Side-chain changes in a minibinder against FlgF

The target is the flagellar basal-body rod protein FlgF: MQNAQLIGLSSQMALGRELEVIANNMANVTTTGFKARTTRFQEYLMPKASAETFRQPDRKLSYVIDAATPLDMEQGPIEPTGNPLNAAIRGEAFFAVQTPQGERYTRNGAFELNPQGQIVTSDGYAVLGDGGPIQIGQQETGLALGPDGTVSTNQGTRGRLRLVTFANPQGLTNAGGNLYSSNTPAQPAGPQGRIEPGALERSNVRPVLAMSRMLEVNRTYQIVSDTVSRLDSLRGQAIQRLADVGNA

The starting binder, our first baseline, has 64 residues: NDDAPNSPVSKLLRRMMRGLKKRQIGGPKKVVRFLRAMKKKGQLTDEMVSLLAELEESLENLEA

Structure prediction before any mutation:
Amino acid sequence: MQNAQLIGLSSQMALGRELEVIANNMANVTTTGFKARTTRFQEYLMPKASAETFRQPDRKLSYVIDAATPLDMEQGPIEPTGNPLNAAIRGEAFFAVQTPQGERYTRNGAFELNPQGQIVTSDGYAVLGDGGPIQIGQQETGLALGPDGTVSTNQGTRGRLRLVTFANPQGLTNAGGNLYSSNTPAQPAGPQGRIEPGALERSNVRPVLAMSRMLEVNRTYQIVSDTVSRLDSLRGQAIQRLADVGNA
Amino acid sequence: NDDAPNSPVSKLLRRMMRGLKKRQIGGPKKVVRFLRAMKKKGQLTDEMVSLLAELEESLENLEA
């Protein structure tokens, strides 16, 4: 009886964690370049609980849950915008930007020119080229991005966007403002680093699937909650009936 | 008597269940609020509007 209730509560905790991940993804369905976090709740609970329970039955579920939310690196839809300062990455590369906390990485290619003529993010961070920030002169026109990241104007080439990859993208951590940080060195993207000029990558959140999963999680939670409550009620009735038999 | 309806164990389990229910309702409420704002801006597909209505109903059932 108690073990079944504890299993039910453990399941409800895992369902609640999955729901938080889905809710965060849904909040970013319109965020340029956003990469969803996936949930592997049943895979992490079922295989780990089976193996860990037989060998180490007192291991904590929170350890499993922390491992359960990898980034989904699937390509988001690329939408043309016609803005020459917009770029979308095809593949698994990232743009590099300079922040006060160091080099950071993003899939958001919505760039702007600041008053100093630097290419910056919407938050004002310098977008890095291979030689550092990219500078455009005040009288230069015809700004264009090439598929290899080359930045040019009517005055010629001004730089090449720094496109990087990571051997383990799952080690990227959110650094705020749709930026990522890495504890491992960024690697040049090489021939696999291509951009679509004049376009933006949309969030890879799939809202219909996410909403459908939220409904399924809620229904499963209700079933588990009703089962736990019914077991608790049956236990109370059995105890009361045994006491009543003694009086009859 | 850990199995009694008012035992310390039973009271703890009920408190944890109430806390988990609040957590289970809170996240979807935030998503519903976000999606309602998108709907007002005409940014939802017909399928997403239908799923939003189902999600709203699901939350009412959990709160009941």

All structures and binding changes here are computed predictions, not measurements.

1. Does M17->R cost us anything in binding to the target? Yes, predicted binding is weaker. In the binder's first helix, M17 rests against the target's V228, whereas with arginine the complex cannot be modelled reliably. A charged group may be a poor partner for that nonpolar valine, though there are no new contacts to check this against. We keep methionine.

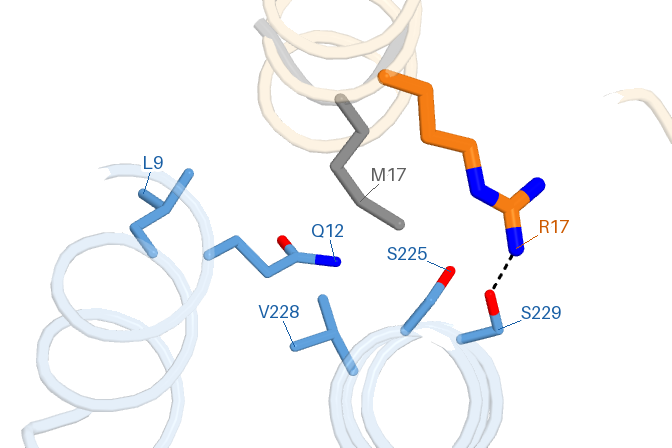
M17->R is shown with the old side chain in gray, the new one in orange, and target residues L9, Q12, S225, V228 and S229 in blue. Here and below, any dashes link polar atoms that lie close in one sampled model; the text goes by what most predictions agree on, which may be fewer bonds.

2. Is binding diminished in the L51->F variant? Yes, it is predicted to be greatly diminished. L51, in the binder's second helix, lies against target residues V208 and M211, and the phenylalanine variant yields no trustworthy bound arrangement. Both side chains are hydrophobic, so the likely difficulty is fitting a larger, rigid ring where leucine sits. Leucine stays.

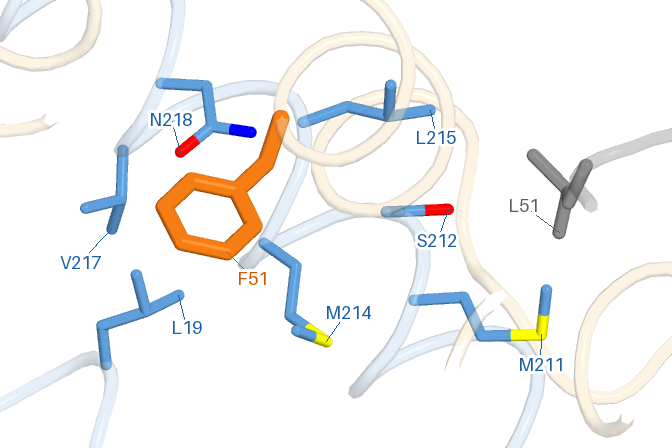
L51->F is overlaid on the baseline pose, near target residues including M211, M214 and L215.

3. Should Q24->H be considered a gain-of-binding variant? Yes, and the predicted gain is large. Like glutamine, histidine at this first-helix position touches the target's L19 and Y221 and hydrogen-bonds to its N218. Elsewhere, binder S10 gains a hydrogen bond to target D232, and binder L13 reaches target V228 and D232. Binder D3 loses its backbone hydrogen bond to target R235, and binder R23 its salt bridge with target E20. The flat ring may fill the site better while preserving the polar link, but the unchanged partners leave that uncertain. This variant becomes the baseline.

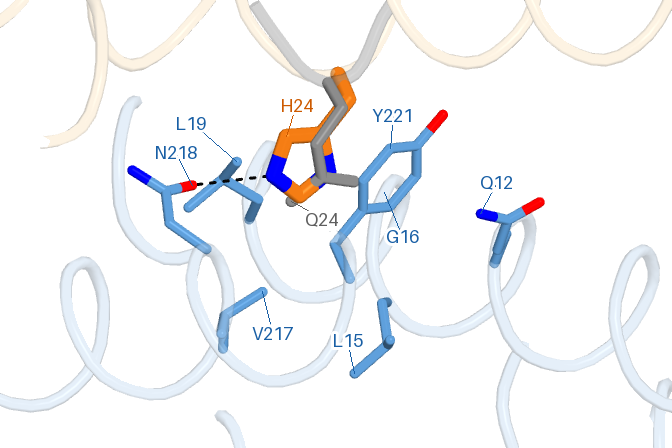
Q24->H is shown among target residues including L19, N218 and Y221.

4. What happens to affinity when L55->I is introduced? Predicted affinity falls. In the second helix, leucine contacts the target's M214 and L215; isoleucine keeps both and adds M211. Other contacts come and go, and the losses include the hydrogen bond from binder S10 to target D232. Isoleucine branches closer to the backbone, which may alter how the helix sits, so an added contact need not mean a better fit. We retain leucine.

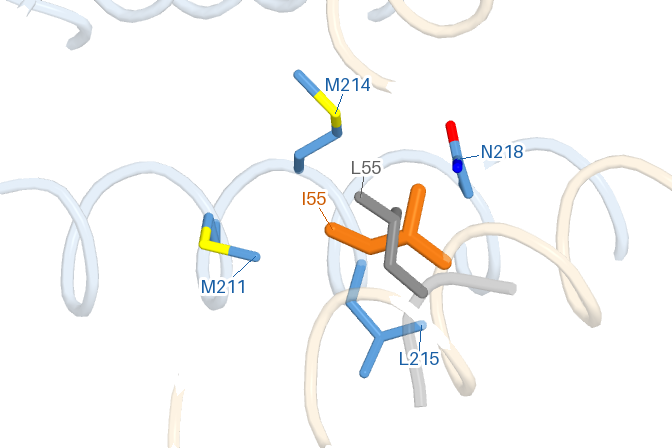
L55->I is shown with target residues M211, M214, L215 and N218.

5. Where does the R14->H variant land relative to the baseline? About level in predicted binding. Arginine, in the first helix, only grazes the target's D232 in this model, and histidine does likewise. Binder M16 also picks up a contact with target L9. Such a marginal encounter with the aspartate probably makes arginine's positive charge dispensable. The mutation is not carried forward.

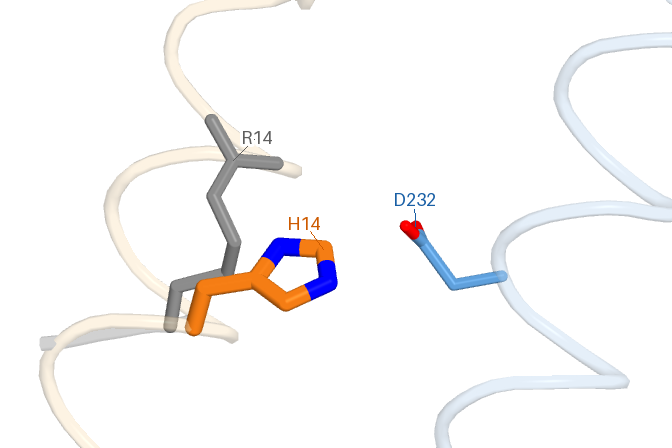
R14->H is shown beside target residue D232.

6. After the P28->T mutation, does binding go down? No, predicted binding goes up. Proline in the first helix touches target L19 and M214, while threonine keeps only M214. Farther away, binder D3 regains its backbone hydrogen bond to target R235, binder P5 meets target I239, and binder L13 trades target L9 and V228 for Q5. The bond from binder S10 to target D232 disappears. Threonine supplies the backbone NH that proline lacks and may let the helix settle more favorably. The baseline now carries H24 and T28.

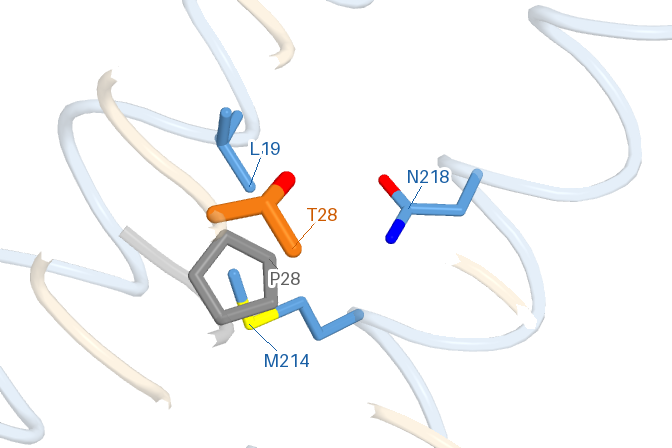
P28->T is shown with target residues L19, M214 and N218.

7. Does E54->L cost us any binding? Yes, a great deal, according to the prediction. Glutamate in the second helix leans on the target's L215 and forms a salt bridge with its R219. Leucine keeps the L215 contact but cannot make the bridge, and binder L13 loses touch with target L6. A purely hydrophobic side chain may be unwelcome beside the charged arginine. We keep glutamate.

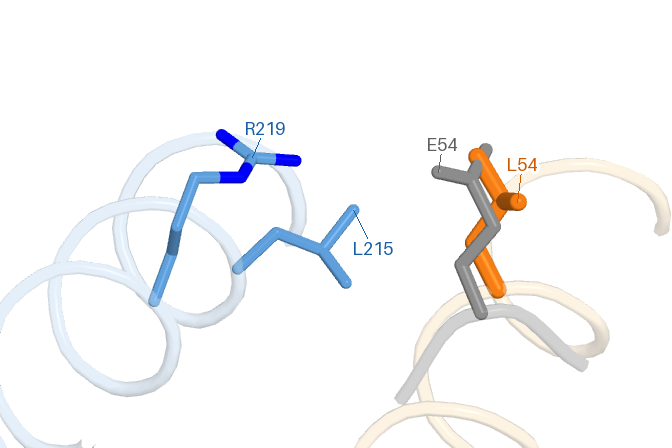
E54->L is shown with target residues L215 and R219.

8. Is binding diminished in the E47->I variant? Yes, modelled binding drops sharply. E47, in the second helix, sits against target V208, whereas isoleucine only brushes V208 and M211. Binder L13 also loses target Q5. A nonpolar neighbor might seem to invite isoleucine, but glutamate's longer, flexible chain may reach it better while leaving the charge in water. The baseline stands.

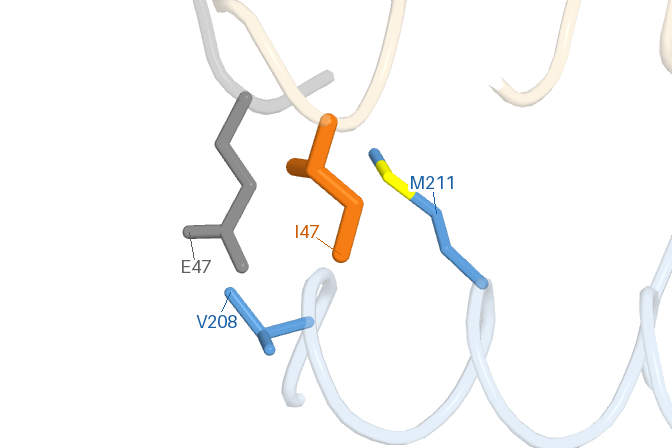
E47->I is shown with target residues V208 and M211.

9. Should we count M48->F as a gain-of-binding variant? No, it is predicted to bind far more weakly. Methionine in the second helix nestles against the target's P207 and M211; with phenylalanine, the binder has no dependable placement. As at binder position 51, this patch seems to suit a flexible aliphatic chain better than an aromatic ring. Methionine remains.

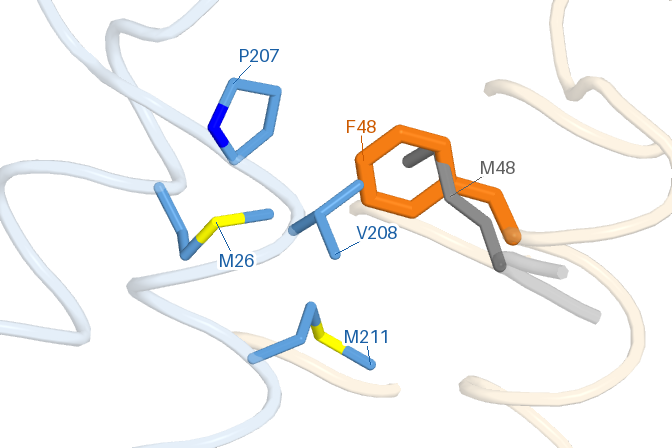
M48->F is shown with target residues M26, P207, V208 and M211.

10. What happens to affinity with V9->L? Predicted affinity holds steady. Valine, early in the first helix, contacts the target's Q2, and so does leucine. The extra carbon finds no new partner, which suggests a site with room to spare and little reward for filling it. We stay with valine.

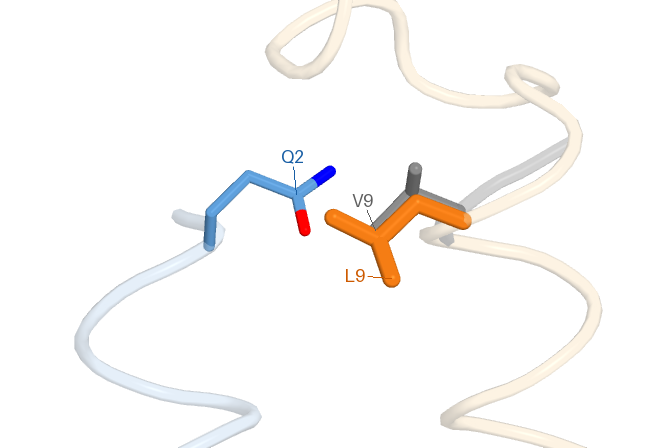
V9->L is shown beside target residue Q2.

11. Where does S58->E land against the baseline? Far below it in predicted binding. Serine in the second helix hydrogen-bonds to target N218. Glutamate gives that up to lie against target R219 and form a salt bridge with it. Binder D3 gains side contact with target R235, but binder L13 and K21 lose their packing against target Q5 and Y221, respectively. The new charge pair apparently cannot replace a small, well-placed hydroxyl, and serine stays.

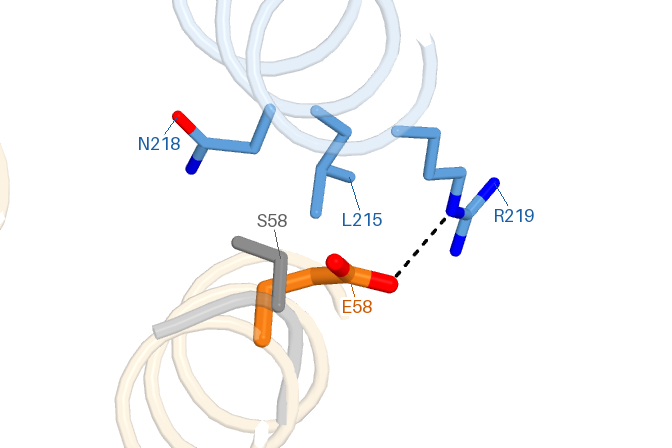
S58->E is shown with target residues L215, N218 and R219.

12. Does binding go down after E54->Y? Yes, the computed drop is large. Glutamate touches target L215 and pairs with target R219, but the tyrosine variant gives no reliable complex to inspect. Taken with the leucine result, this suggests that a largely hydrophobic side chain suits this second-helix position poorly, even with a hydroxyl at its tip. The baseline is unchanged.

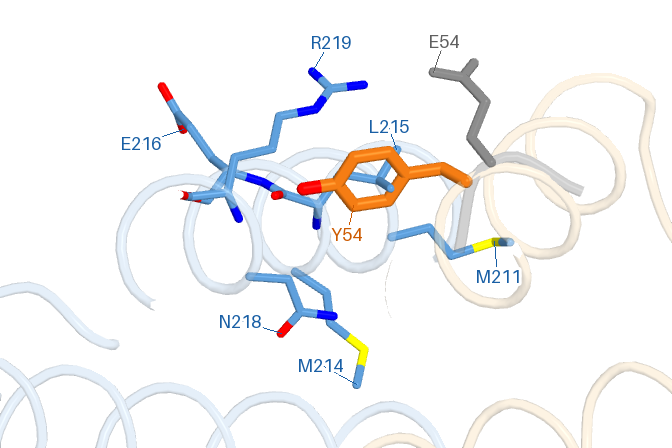
E54->Y is overlaid on the baseline pose, near target residues including L215, N218 and R219.

13. Does E54->Q cost us anything? No, predicted binding holds. Glutamine keeps the contact with target L215 and loses the salt bridge with target R219, just as leucine does. Loss of the bridge alone therefore cannot explain the earlier results at this position. What seems to matter is the flexible shape and polar tip that glutamate and glutamine share. We continue with glutamate.

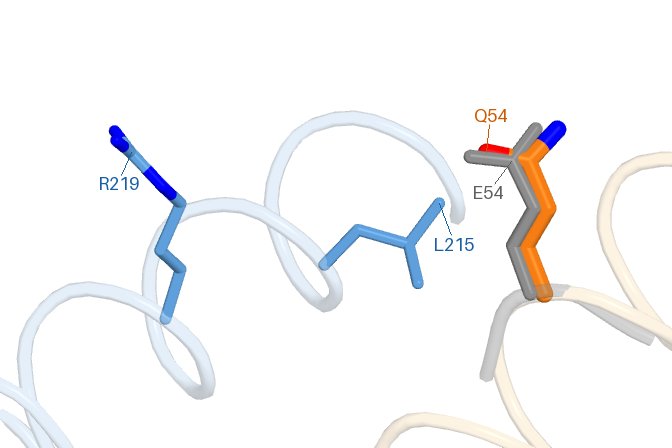
E54->Q is shown with target residues L215 and R219.

14. Is binding diminished in the M17->L variant? No, it is essentially undiminished in the prediction. In the current baseline, this first-helix methionine touches target Q5, G8, L9 and V228, while leucine touches only L9. Given the setback with arginine, nonpolar character appears more important here than reaching every neighbor. Methionine is retained.

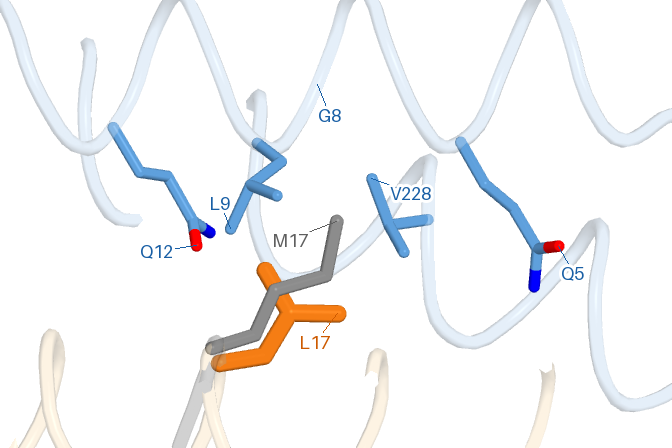
M17->L is shown with target residues Q5, G8, L9, Q12 and V228.

15. Should L20->D be considered a gain-of-binding variant? No, the predicted effect is neutral. Leucine in the first helix lies against target L9 and M13 and has a backbone hydrogen bond to target Y221. Aspartate keeps that bond, exchanges the nonpolar contacts for target Q12, and adds a side-chain hydrogen bond to Y221. The polar gain plausibly offsets the lost packing. The baseline keeps leucine.

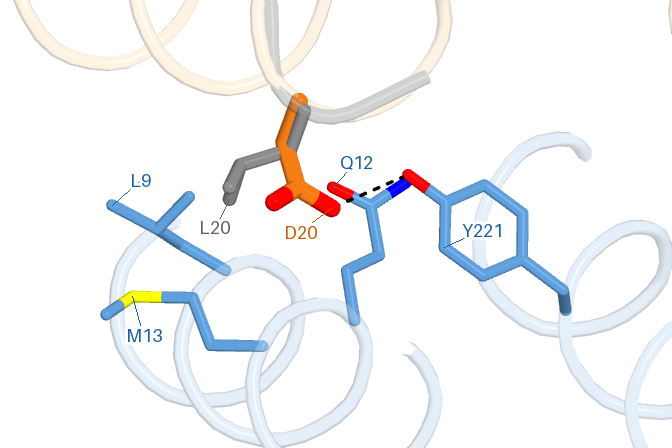
L20->D is shown with target residues L9, Q12, M13 and Y221.

16. Where does the P5->A variant stand relative to the baseline? On par in computed binding. Proline, in the binder's opening loop, rests on target G236 and I239. Alanine only skims target R235 and I239, and binder D3 loses its backbone hydrogen bond to R235. These loop contacts seem to contribute little. Proline stays in place.

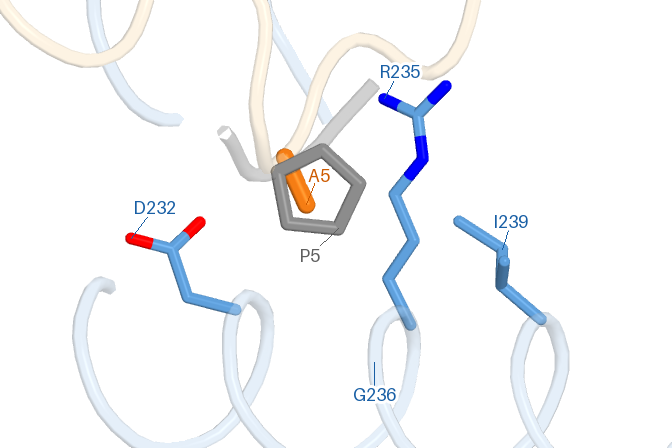
P5->A is shown with target residues D232, R235, G236 and I239.

17. What happens to affinity when V31->F enters the binder? Predicted affinity falls steeply. Valine in the first helix fits among target A23, M26 and M214. Phenylalanine reaches I22 and M211 as well, but binder L13 loses target Q5, and binder L20 loses its backbone hydrogen bond to target Y221. The ring may act as a wedge, disturbing the fit farther along the helix. We keep valine.

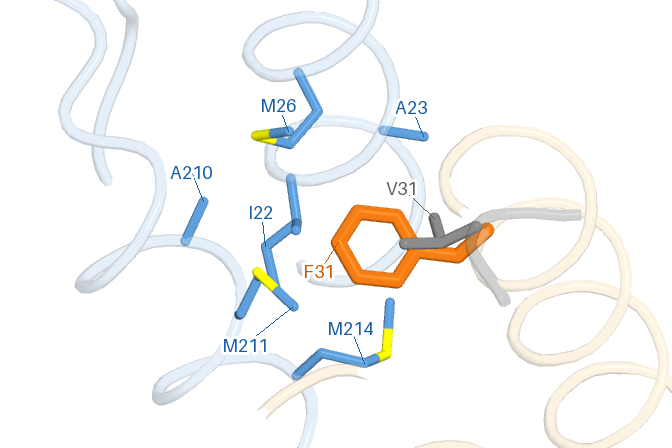
V31->F is shown among target residues including I22, A23, M26, M211 and M214.

18. After M16->R, does binding go down? No, it is predicted to stay level. Both side chains contact target L9 from the first helix, although the variant loses the salt bridge between binder R23 and target E20. Arginine's hydrocarbon stem may stand in for methionine while its charge points toward water. The mutation is not adopted.

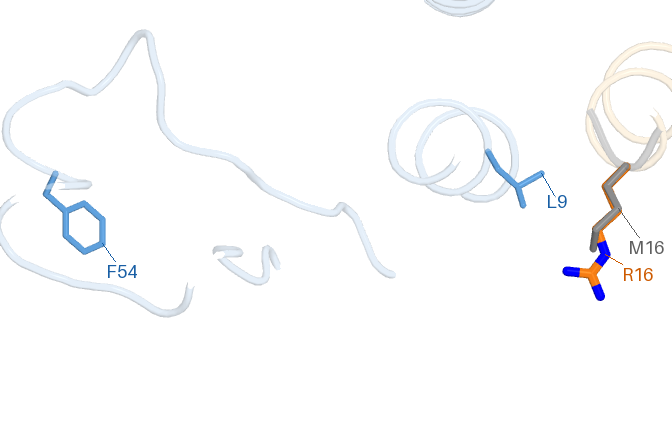
M16->R is shown with target residues L9 and F54.

The best design overall carries Q24->H and P28->T and is predicted to bind far better than the start: NDDAPNSPVSKLLRRMMRGLKKRHIGGTKKVVRFLRAMKKKGQLTDEMVSLLAELEESLENLEA

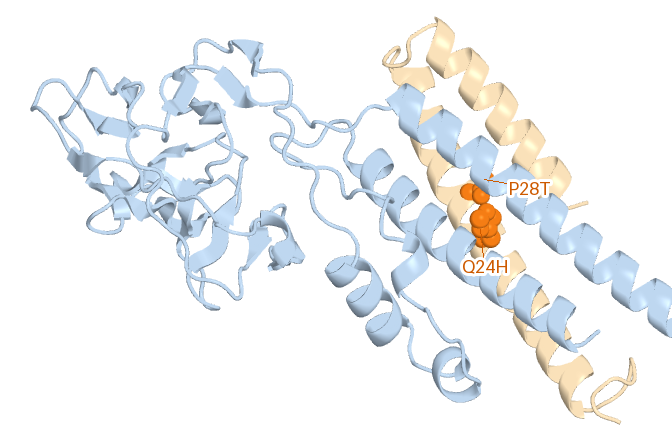
The final complex is shown with the target in pale blue, the binder in pale orange, and the side chains changed by Q24->H and P28->T as orange spheres.

What, then, does FlgF want from a binder? Along the binder's first helix, the predictions favor histidine over glutamine at 24, against target L19, N218 and Y221, and threonine over proline at 28, beside target M214. They also favor a nonpolar methionine or leucine at 17 and a compact valine at 31. Binder F34, L35 and M38 cover the target surface around M26 and V29, though no variant tests them.

Along the second helix, the predictions favor binder M48, L51 and L55 against the hydrophobic strip formed by target P207, V208, M211, M214 and L215. Beside that strip they favor polar binder residues: glutamate at 47, glutamate or glutamine at 54, and a small serine at 58 to bond with target N218. Binder positions 5, 9, 14, 16 and 20 each tolerate the replacement tried, with no clear benefit.

The predictions argue against phenylalanine at 31, 48 or 51, arginine at 17, isoleucine at 47 or 55, leucine or tyrosine at 54, and glutamate at 58. In these models, a side chain of suitable shape and polarity appears to count for more than an extra contact or salt bridge.